The target is the RNA polymerase sigma factor RpoE from Planctomycetia.

Target sequence: MSQHQNDSREDRTETFLRLLTEHERKLGRYAMMLVPHAPDADEILQEAKLVMWRSFDQFETGTDFAAWSRKVVFHQVLKYRRQPSRKALPFCEETYQLLAGEASSGEEYFDRRRMALKSCLTKLTSEHQRILSLRYEEELSIERIAEEVERTAGAVYRLLSRIRRSLHECITGTLKMEAEL

Starting minibinder: MSEKIKKLVKQLKKEAEKFKKELPKDKEEALKEADARAFSTFLILVYFVKDPKELKILAKELFEIYDEIEKEIEK

Predicted complex (target, then binder):
Amino acid sequence: MSQHQNDSREDRTETFLRLLTEHERKLGRYAMMLVPHAPDADEILQEAKLVMWRSFDQFETGTDFAAWSRKVVFHQVLKYRRQPSRKALPFCEETYQLLAGEASSGEEYFDRRRMALKSCLTKLTSEHQRILSLRYEEELSIERIAEEVERTAGAVYRLLSRIRRSLHECITGTLKMEAEL
Amino acid sequence: MSEKIKKLVKQLKKEAEKFKKELPKDKEEALKEADARAFSTFLILVYFVKDPKELKILAKELFEIYDEIEKEIEK
């Protein structure tokens, strides 16, 4: 093997590591947006890093690494969601790429969406925040949540539906006002 | 309603029908699965639908779809 080939491979390794270091934190936030469960998002990011490394020869140096790396992370989220104990995403990859192309022009876009979600979550009552935590962080059954909050299972189901609608109205309202500024 | 939004609503309905066929028979597990899918899908819409007016339409359709599924499970 020529010395020039060995130097070129080492240069690509250093280039990849530099780019990854520059973008890793943002990629971690991107994974968390798609999978709001830190251990799962961390696992997805680690798998995405391996895929990025294996595919880096296909990346055209000097082009948009952030967009390329987000595609790799997105594909890993889809793979993760298709596992037997998990649900398929509601759209095909082509449709998601179309939406992401319109919406993912920069980190500021995703930060605004994350902040709107967090802001709206804090506006929920303490009981509503607790019910969401029990359901989505602690992953309790509806029956166990009903016991914890002293309601029937049917009432908890209906309350979760109301909470989700409240979040929808809050988030869309917040984002609409920001777009009008 | 834009052609893009009509396509997305059609996809939401298609995926929900597939999801219904795969629901566990245990009522509690089925409700847990439906809640998880409704919330996951909602978060994806929040992050991937740029236009807030379109997001409002899609989220409304999403919640209507999953409310109906959960009513069927409850019966």
């Amino acid at each position: 093997m020529s010395q020039h080939q060995n130097d070129s491979r080492e240069d690509r390794t250093e280039t990849f590591l530099r780019l990854l270091t520059e973008h890793e934190r943002k990629l971690g936030r991107y994974a968390m947006m798609l999978v709001p469960h830190a251990p799962d998002a961390d696992e997805i990011l680690q798998e995405a890093k391996l895929v990025m490394w294996r595919s880096f020869d296909q990346f055209e140096t000097g082009t948009d690494f952030a967009a390329w790396s987000r595609k790799v992370v997105f594909h890993q989220v889809l793979k993760y969601r298709r596992q037997p104990s998990r649900k398929a995403l509601p759209f095909c990859e082509e449709t998601y790429q179309l939406l992401a192309g319109e919406a993912s022009s920069g980190e500021e876009y995703f930060d605004r969406r994350r902040m709107a979600l967090k802001s709206c979550l804090t506006k929920l009552t303490s009981e509503h925040q607790r019910i969401l935590s029990l359901r989505y962080e602690e992953e309790l059954s509806i029956e166990r949540i009903a016991e914890e909050v002293e309601r029937t299972a049917g009432a908890v189901y209906r309350l979760l539906s109301r909470i989700r609608r409240s979040l929808h109205e809050c988030i869309t309202g917040t984002l609409k006002m920001e777009a009008e500024l | 309603m834009s052609e893009k939004i009509k396509k997305l609503v059609k996809q939401l309905k298609k995926e929900a029908e597939k999801f219904k066929k795969e629901l566990p028979k245990d009522k509690e597990e089925a409700l847990k699965e439906a809640d998880a899918r409704a919330f996951s899908t909602f978060l994806i819409l929040v992050y991937f639908v740029k236009d807030p007016k379109e997001l409002k339409i899609l989220a409304k359709e999403l919640f209507e779809i999953y409310d109906e599924i959960e009513k069927e499970i409850e019966k």

Nothing here is measured: every structure and outcome is a computed prediction.

What happens when the binder's lysine 7 is changed to arginine and its tyrosine 47 to glutamine? Lys7, in helix 1, only grazes the target's Thr95. Tyr47, in helix 2, rests against target Met33, Arg113 and Arg114 and makes a backbone hydrogen bond with Tyr109.

The mutant underperforms the starting design in silico and cannot be placed reliably on the target. Losing the broad aromatic ring is the likelier cause, though neither mutation is tested alone.

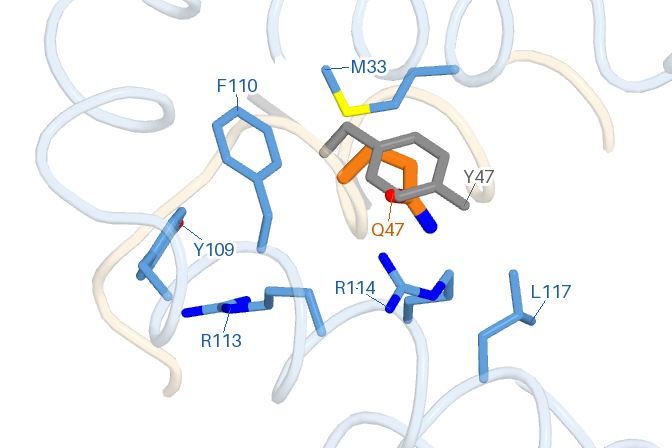
Tyrosine 47 to glutamine near target Met33, Arg113 and Arg114, with the old side chain gray, the new one orange and target residues blue. Here and below, any dashes link polar atoms that lie close in one sampled model; the discussion ignores those that don't recur across predictions.

How does the starting design respond to alanine 36 to lysine with glutamate 70 to glutamine? Ala36, in helix 2, brushes the target's Lys87, Arg135 and Tyr136. Glu70, in helix 3, lies against target Tyr157 and forms a salt bridge with Arg164.

This pair is predicted to bind better and becomes the running best. Gln70 gives up the salt bridge but hydrogen-bonds to Tyr157, while Lys36 leans on Arg135, close to the like charge of Lys87. The new hydrogen bond and packing may outweigh the electrostatic costs, but the credit cannot be divided.

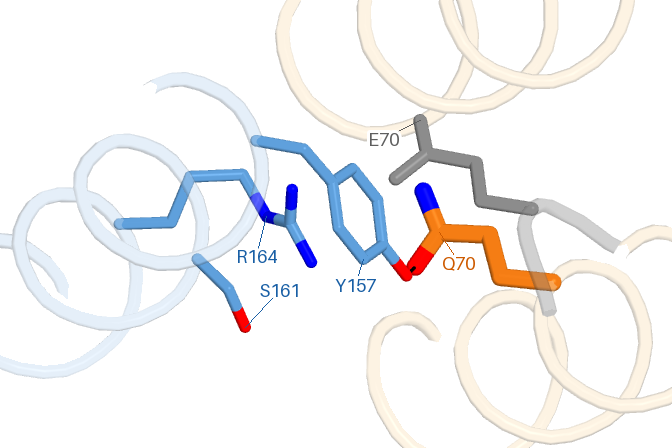
Glutamate 70 to glutamine, with target Tyr157, Ser161 and Arg164.

What follows from glutamate 22 to glutamine plus aspartate 67 to glycine? Glu22 sits in a binder loop without a lasting target contact, and Asp67, in helix 3, pairs with the target's Arg165.

The mutations are predicted to destabilize the complex greatly, leaving no dependable binding arrangement, and are dropped. Glycine removes the salt bridge and tends to weaken helices, so it is the stronger suspect, although Gln22 may contribute.

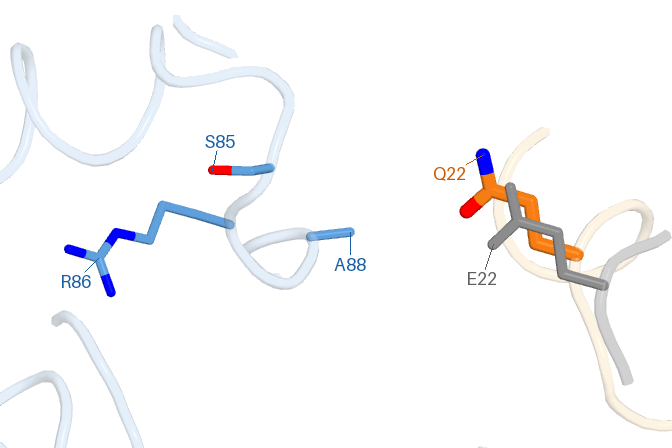
Glutamate 22 to glutamine, with target Ser85, Arg86 and Ala88.

What does reversing a charge in helix 2, lysine 32 to glutamate, do? Lys32 touches the target's Arg135 and Ile142 and has a backbone hydrogen bond with Arg135.

The mutant outperforms the running best in silico and replaces it. Glu32 forms a salt bridge with Arg135, contacts target Ser141 and hydrogen-bonds to the backbone of Ile142. An acid probably suits the neighboring arginine better than another positive charge does. The binder's Leu31 also settles against target Ala153 and Tyr157.

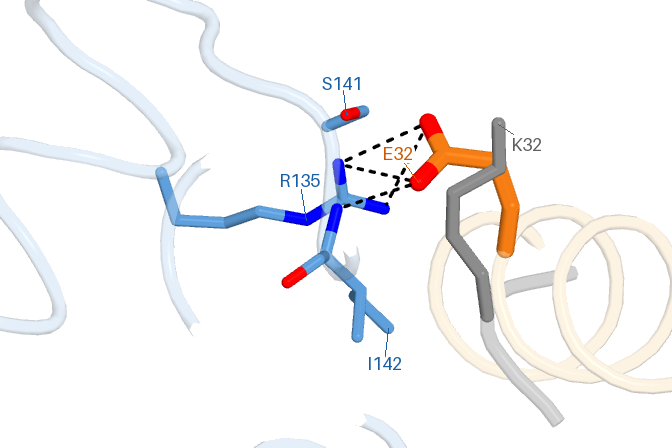
Lysine 32 to glutamate, with target Arg135, Ser141 and Ile142.

And leucine 31 to lysine, at the helix 2 position that now meets target Ala153 and Tyr157?

Predicted binding is about the same, so leucine stays. Lys31 makes no consistent contact, but the binder's Glu28 moves against Tyr157 and away from the like charge of target Glu143, which may compensate.

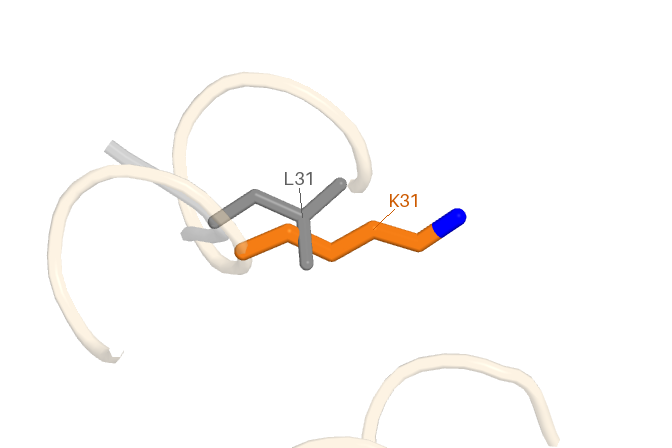
Leucine 31 to lysine, with the old binder overlaid on the new pose and no target residue near enough to draw.

How do arginine 37 to leucine and lysine 60 to aspartate fare together? Arg37, in helix 2, lies on the target's Pro90 and hydrogen-bonds to the backbone of Leu89. Lys60, in helix 3, has no regular partner.

They are predicted to stabilize the complex substantially, giving a new running best. Leu37 covers target Pro90 and Phe91, whereas Asp60 only skims His168. In helix 1, the binder's Ile5 gains target Glu102, and its Gln11 gains Glu94 and Leu98. Matching a nonpolar side chain to a nonpolar loop patch is a plausible explanation, though Leu37 is never tested separately.

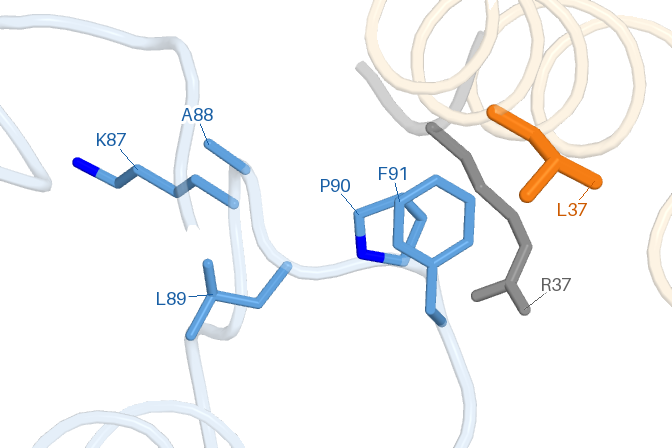
Arginine 37 to leucine, with target Leu89, Pro90 and Phe91.

What is the effect of lysine 50 to proline, in the loop after helix 2? Lys50 rests on the target's Tyr109 and makes a backbone hydrogen bond with Arg113.

The mutant performs much like the running best in silico and is not kept. Pro50 loses the Tyr109 contact but retains the hydrogen bond, suggesting that the backbone matters more than the side chain here.

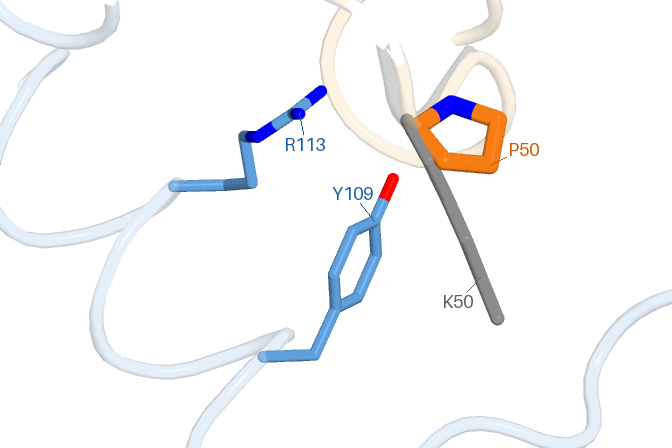
Lysine 50 to proline, with target Tyr109 and Arg113.

What comes of phenylalanine 39 to aspartate with phenylalanine 63 to tryptophan? Phe39, in helix 2, contacts the target's Leu132, Tyr136 and Arg164. Phe63, in helix 3, lies across target Arg164, Arg165 and His168.

Predicted binding hardly moves, and both phenylalanines remain. Asp39 loses Leu132 but hydrogen-bonds to Tyr136 and forms a salt bridge with Arg164; Trp63 keeps the arginines and loses His168. Polar bonds may be making up for lost packing.

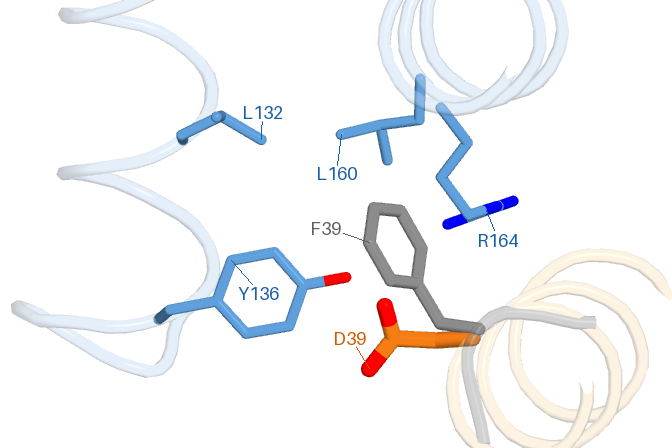
Phenylalanine 39 to aspartate, with target Leu132, Tyr136 and Arg164.

Where does serine 40 to alanine lead, given that this helix 2 serine touches the target's Phe91?

The complex is predicted to be about as stable as before, so Ser40 stays. Ala40 touches both Pro90 and Phe91 on the target, and the hydroxyl appears dispensable.

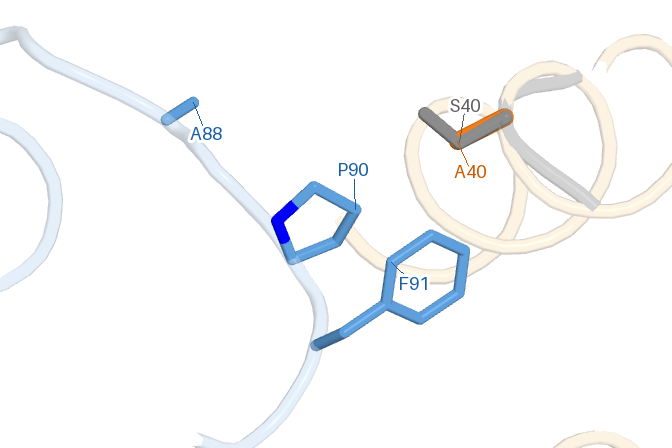
Serine 40 to alanine, with target Pro90 and Phe91.

What about phenylalanine 48 to histidine? At the end of helix 2, Phe48 nestles among the target's Met33, Leu99, Glu102 and Ala103.

In silico the mutant is level with the running best, which stands. His48 loses Ala103 but keeps the other neighbors and hydrogen-bonds to the backbone of Met33. That bond may offset having a smaller, more polar ring.

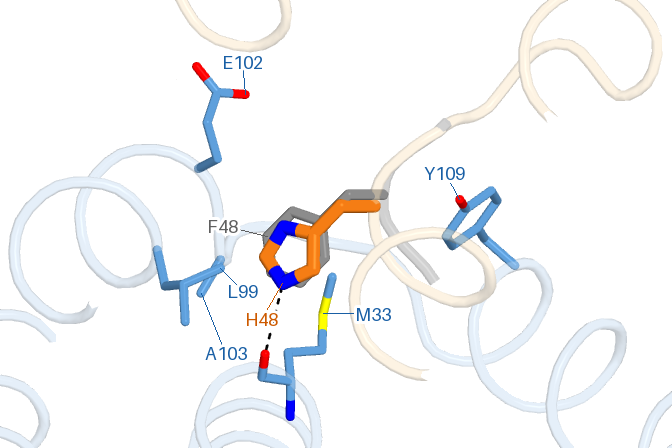
Phenylalanine 48 to histidine, with target Met33, Leu99, Glu102 and Ala103.

How does phenylalanine 39 to glutamine compare, replacing the ring that meets target Leu132, Tyr136 and Arg164?

It is predicted to bind about equally well and is set aside. Gln39 stays against Tyr136 and hydrogen-bonds to Arg164 but misses Leu132. Like aspartate, it seems to trade nonpolar contact for polar bonding at little net cost.

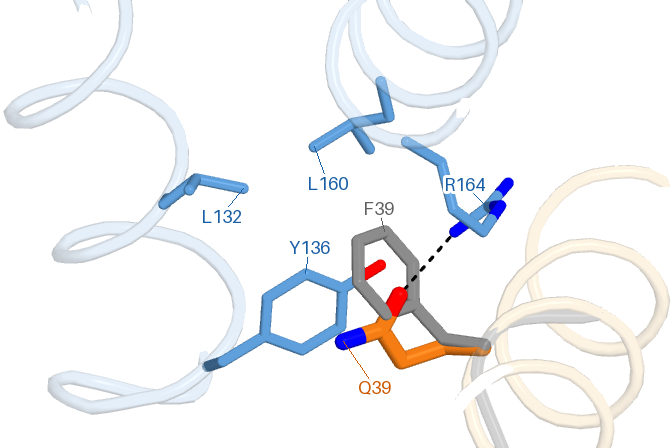
Phenylalanine 39 to glutamine, with target Leu132, Tyr136 and Arg164.

What results from glutamate 15 to methionine and aspartate 35 to asparagine? Glu15, in helix 1, touches the target's Phe91 and hydrogen-bonds to Thr95 and the Cys92 backbone. Asp35, in helix 2, forms salt bridges with target Arg135 and Arg164, hydrogen-bonds to Tyr136 and contacts Ile142 and Tyr157.

The mutant is predicted to bind worse and is discarded. Met15 keeps only Phe91, and the binder's Gln11 loses its hold on target Thr95. Asn35 retains its packing and hydrogen-bonds to Arg164, but the salt bridges and the Tyr136 bond disappear. Disrupting either polar network could explain the decline.

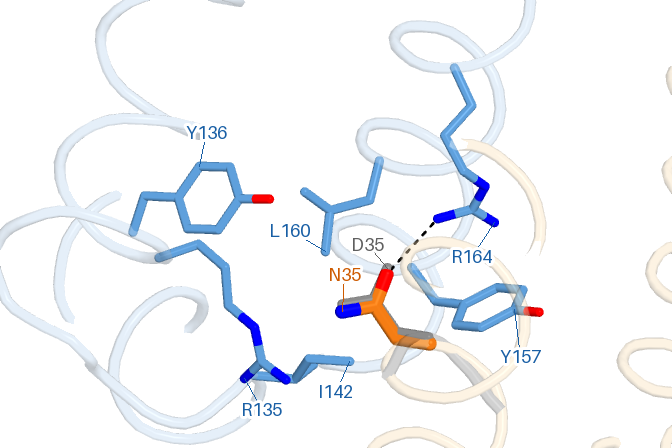
Aspartate 35 to asparagine, with target Arg135, Tyr136 and Arg164.

What if serine 40 to alanine and phenylalanine 48 to histidine are combined? In the running best, Ser40 meets target Phe91, and Phe48 meets Met33, Leu99, Glu102 and Ala103.

Together they leave predicted stability essentially unchanged and are not adopted. Each repeats the contacts it makes alone. The binder's Asp60 adds a hydrogen bond to target His168, without evident benefit.

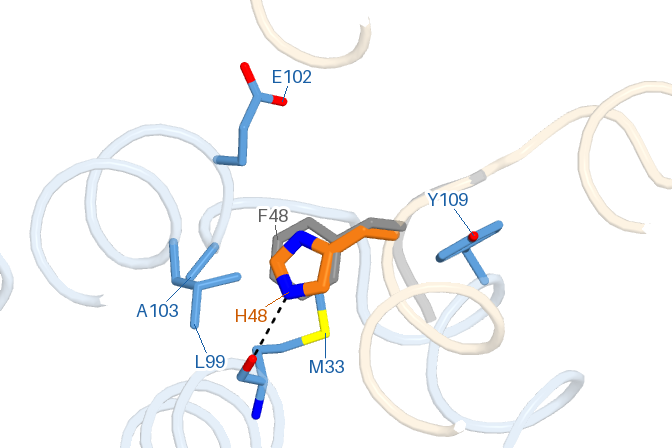
Phenylalanine 48 to histidine in the double mutant, with target Met33, Leu99 and Glu102.

How is phenylalanine 39 to tyrosine received, adding a hydroxyl to the ring beside target Leu132, Tyr136 and Arg164?

No real difference in binding is predicted, and Phe39 remains. Of those neighbors, Tyr39 keeps only Tyr136. Every variant tried here retains that contact, so it may be what counts, or the position may simply be tolerant.

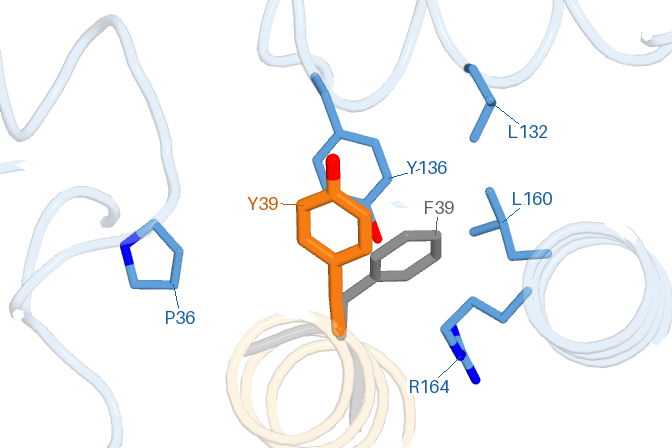
Phenylalanine 39 to tyrosine, with target Leu132, Tyr136 and Arg164.

What do aspartate 51 to alanine and glutamine 70 to alanine do? Asp51, in the loop before helix 3, scarcely reaches the target's Arg113, while Gln70 now rests on target Tyr157 and Arg158.

The mutant roughly matches the running best in silico and is not carried forward. Ala51 remains marginal, Ala70 keeps Tyr157 alone, and the binder's Asp67 gains a hydrogen bond to target Ser161. Glutamine therefore seems inessential at position 70.

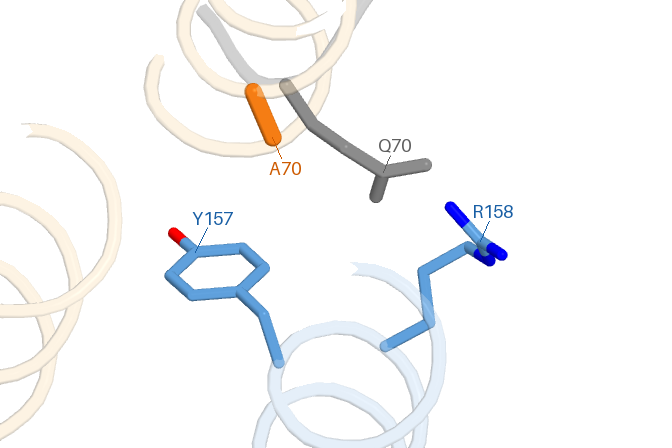
Glutamine 70 to alanine, with target Tyr157 and Arg158.

What is the result of glutamine 11 to aspartate with glutamine 70 to asparagine? Gln11, in helix 1, lies along the target's Glu94, Thr95 and Leu98 and hydrogen-bonds to Thr95. Gln70 contacts target Tyr157 and Arg158.

These mutations are predicted to destabilize the complex and are left behind. Asp11 keeps the Thr95 bond but shifts toward target Phe91 and Cys92, bonding to the Cys92 backbone, while the binder's Glu15 loses its bonds to Cys92 and Thr95. Asn70 loses Arg158, as the tolerated alanine does. Aspartate displacing Glu15 is thus the likelier cause, though it is not isolated.

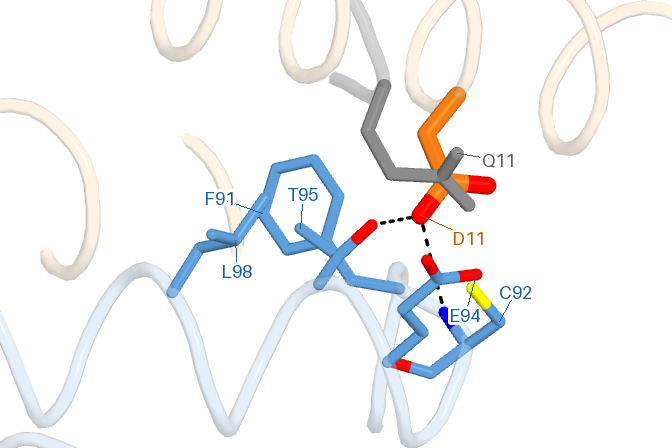
Glutamine 11 to aspartate, with target Phe91, Cys92 and Thr95.

How does helix 1 take lysine 4 to histidine and glutamine 11 to histidine? Lys4 touches the target's Glu102, and Gln11 contacts Glu94, Thr95 and Leu98.

Predicted binding is about level, so the running best holds. His4 hydrogen-bonds to Glu102 and reaches target Leu98 and Gly101. His11 preserves glutamine's contacts, including the Thr95 hydrogen bond, and adds Cys92. Unlike aspartate, it leaves the bonds of the binder's Glu15 intact, which may explain the tolerance.

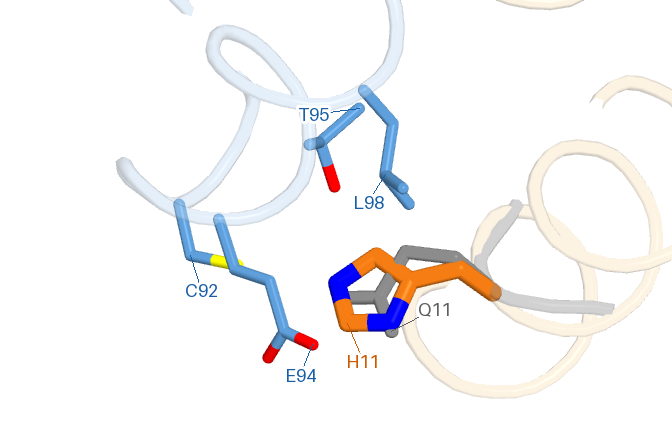
Glutamine 11 to histidine, with target Cys92, Glu94, Thr95 and Leu98.

The best design overall carries lysine 32 to glutamate, alanine 36 to lysine, arginine 37 to leucine, lysine 60 to aspartate and glutamate 70 to glutamine. It is predicted to bind far better than the starting design, with a confidently modelled interface.

Final sequence: MSEKIKKLVKQLKKEAEKFKKELPKDKEEALEEADKLAFSTFLILVYFVKDPKELKILADELFEIYDEIQKEIEK

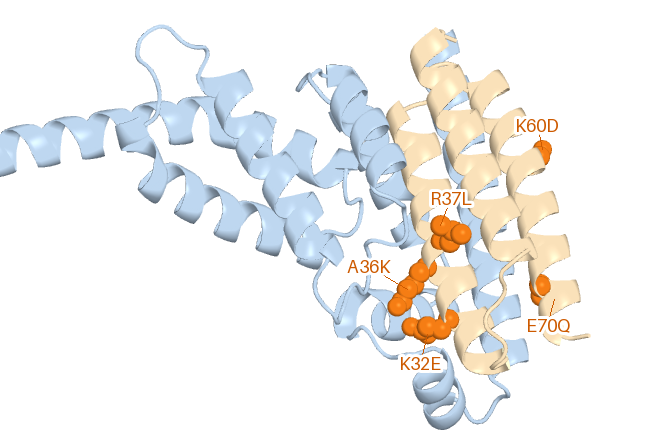
The whole final complex, with the target pale blue, the binder pale orange and side chains that differ from the start as orange spheres.

For this target, the predictions favor acids at binder positions 32, 35 and 67, facing the target's Arg135, Arg164 and Arg165; only position 32 is supported by a lone mutation. They favor a nonpolar residue at 37 against target Pro90 and Phe91, and a large aromatic at 47 beside Arg113 and Arg114. Helix 1 does well with glutamate at 15 and a neutral hydrogen-bonding residue at 11, both engaging target Thr95. The binder's Phe42, Leu43, Ile44 and Val46 supply further nonpolar contact, though they are untested. Positions 31, 39, 40, 48 and 50 accept the substitutions tried, without gain.

The predictions argue against lysine at 32 and, less directly because the mutations come in pairs, against arginine at 37, glutamine at 47, glycine at 67, aspartate at 11, and removing the acids at 15 and 35.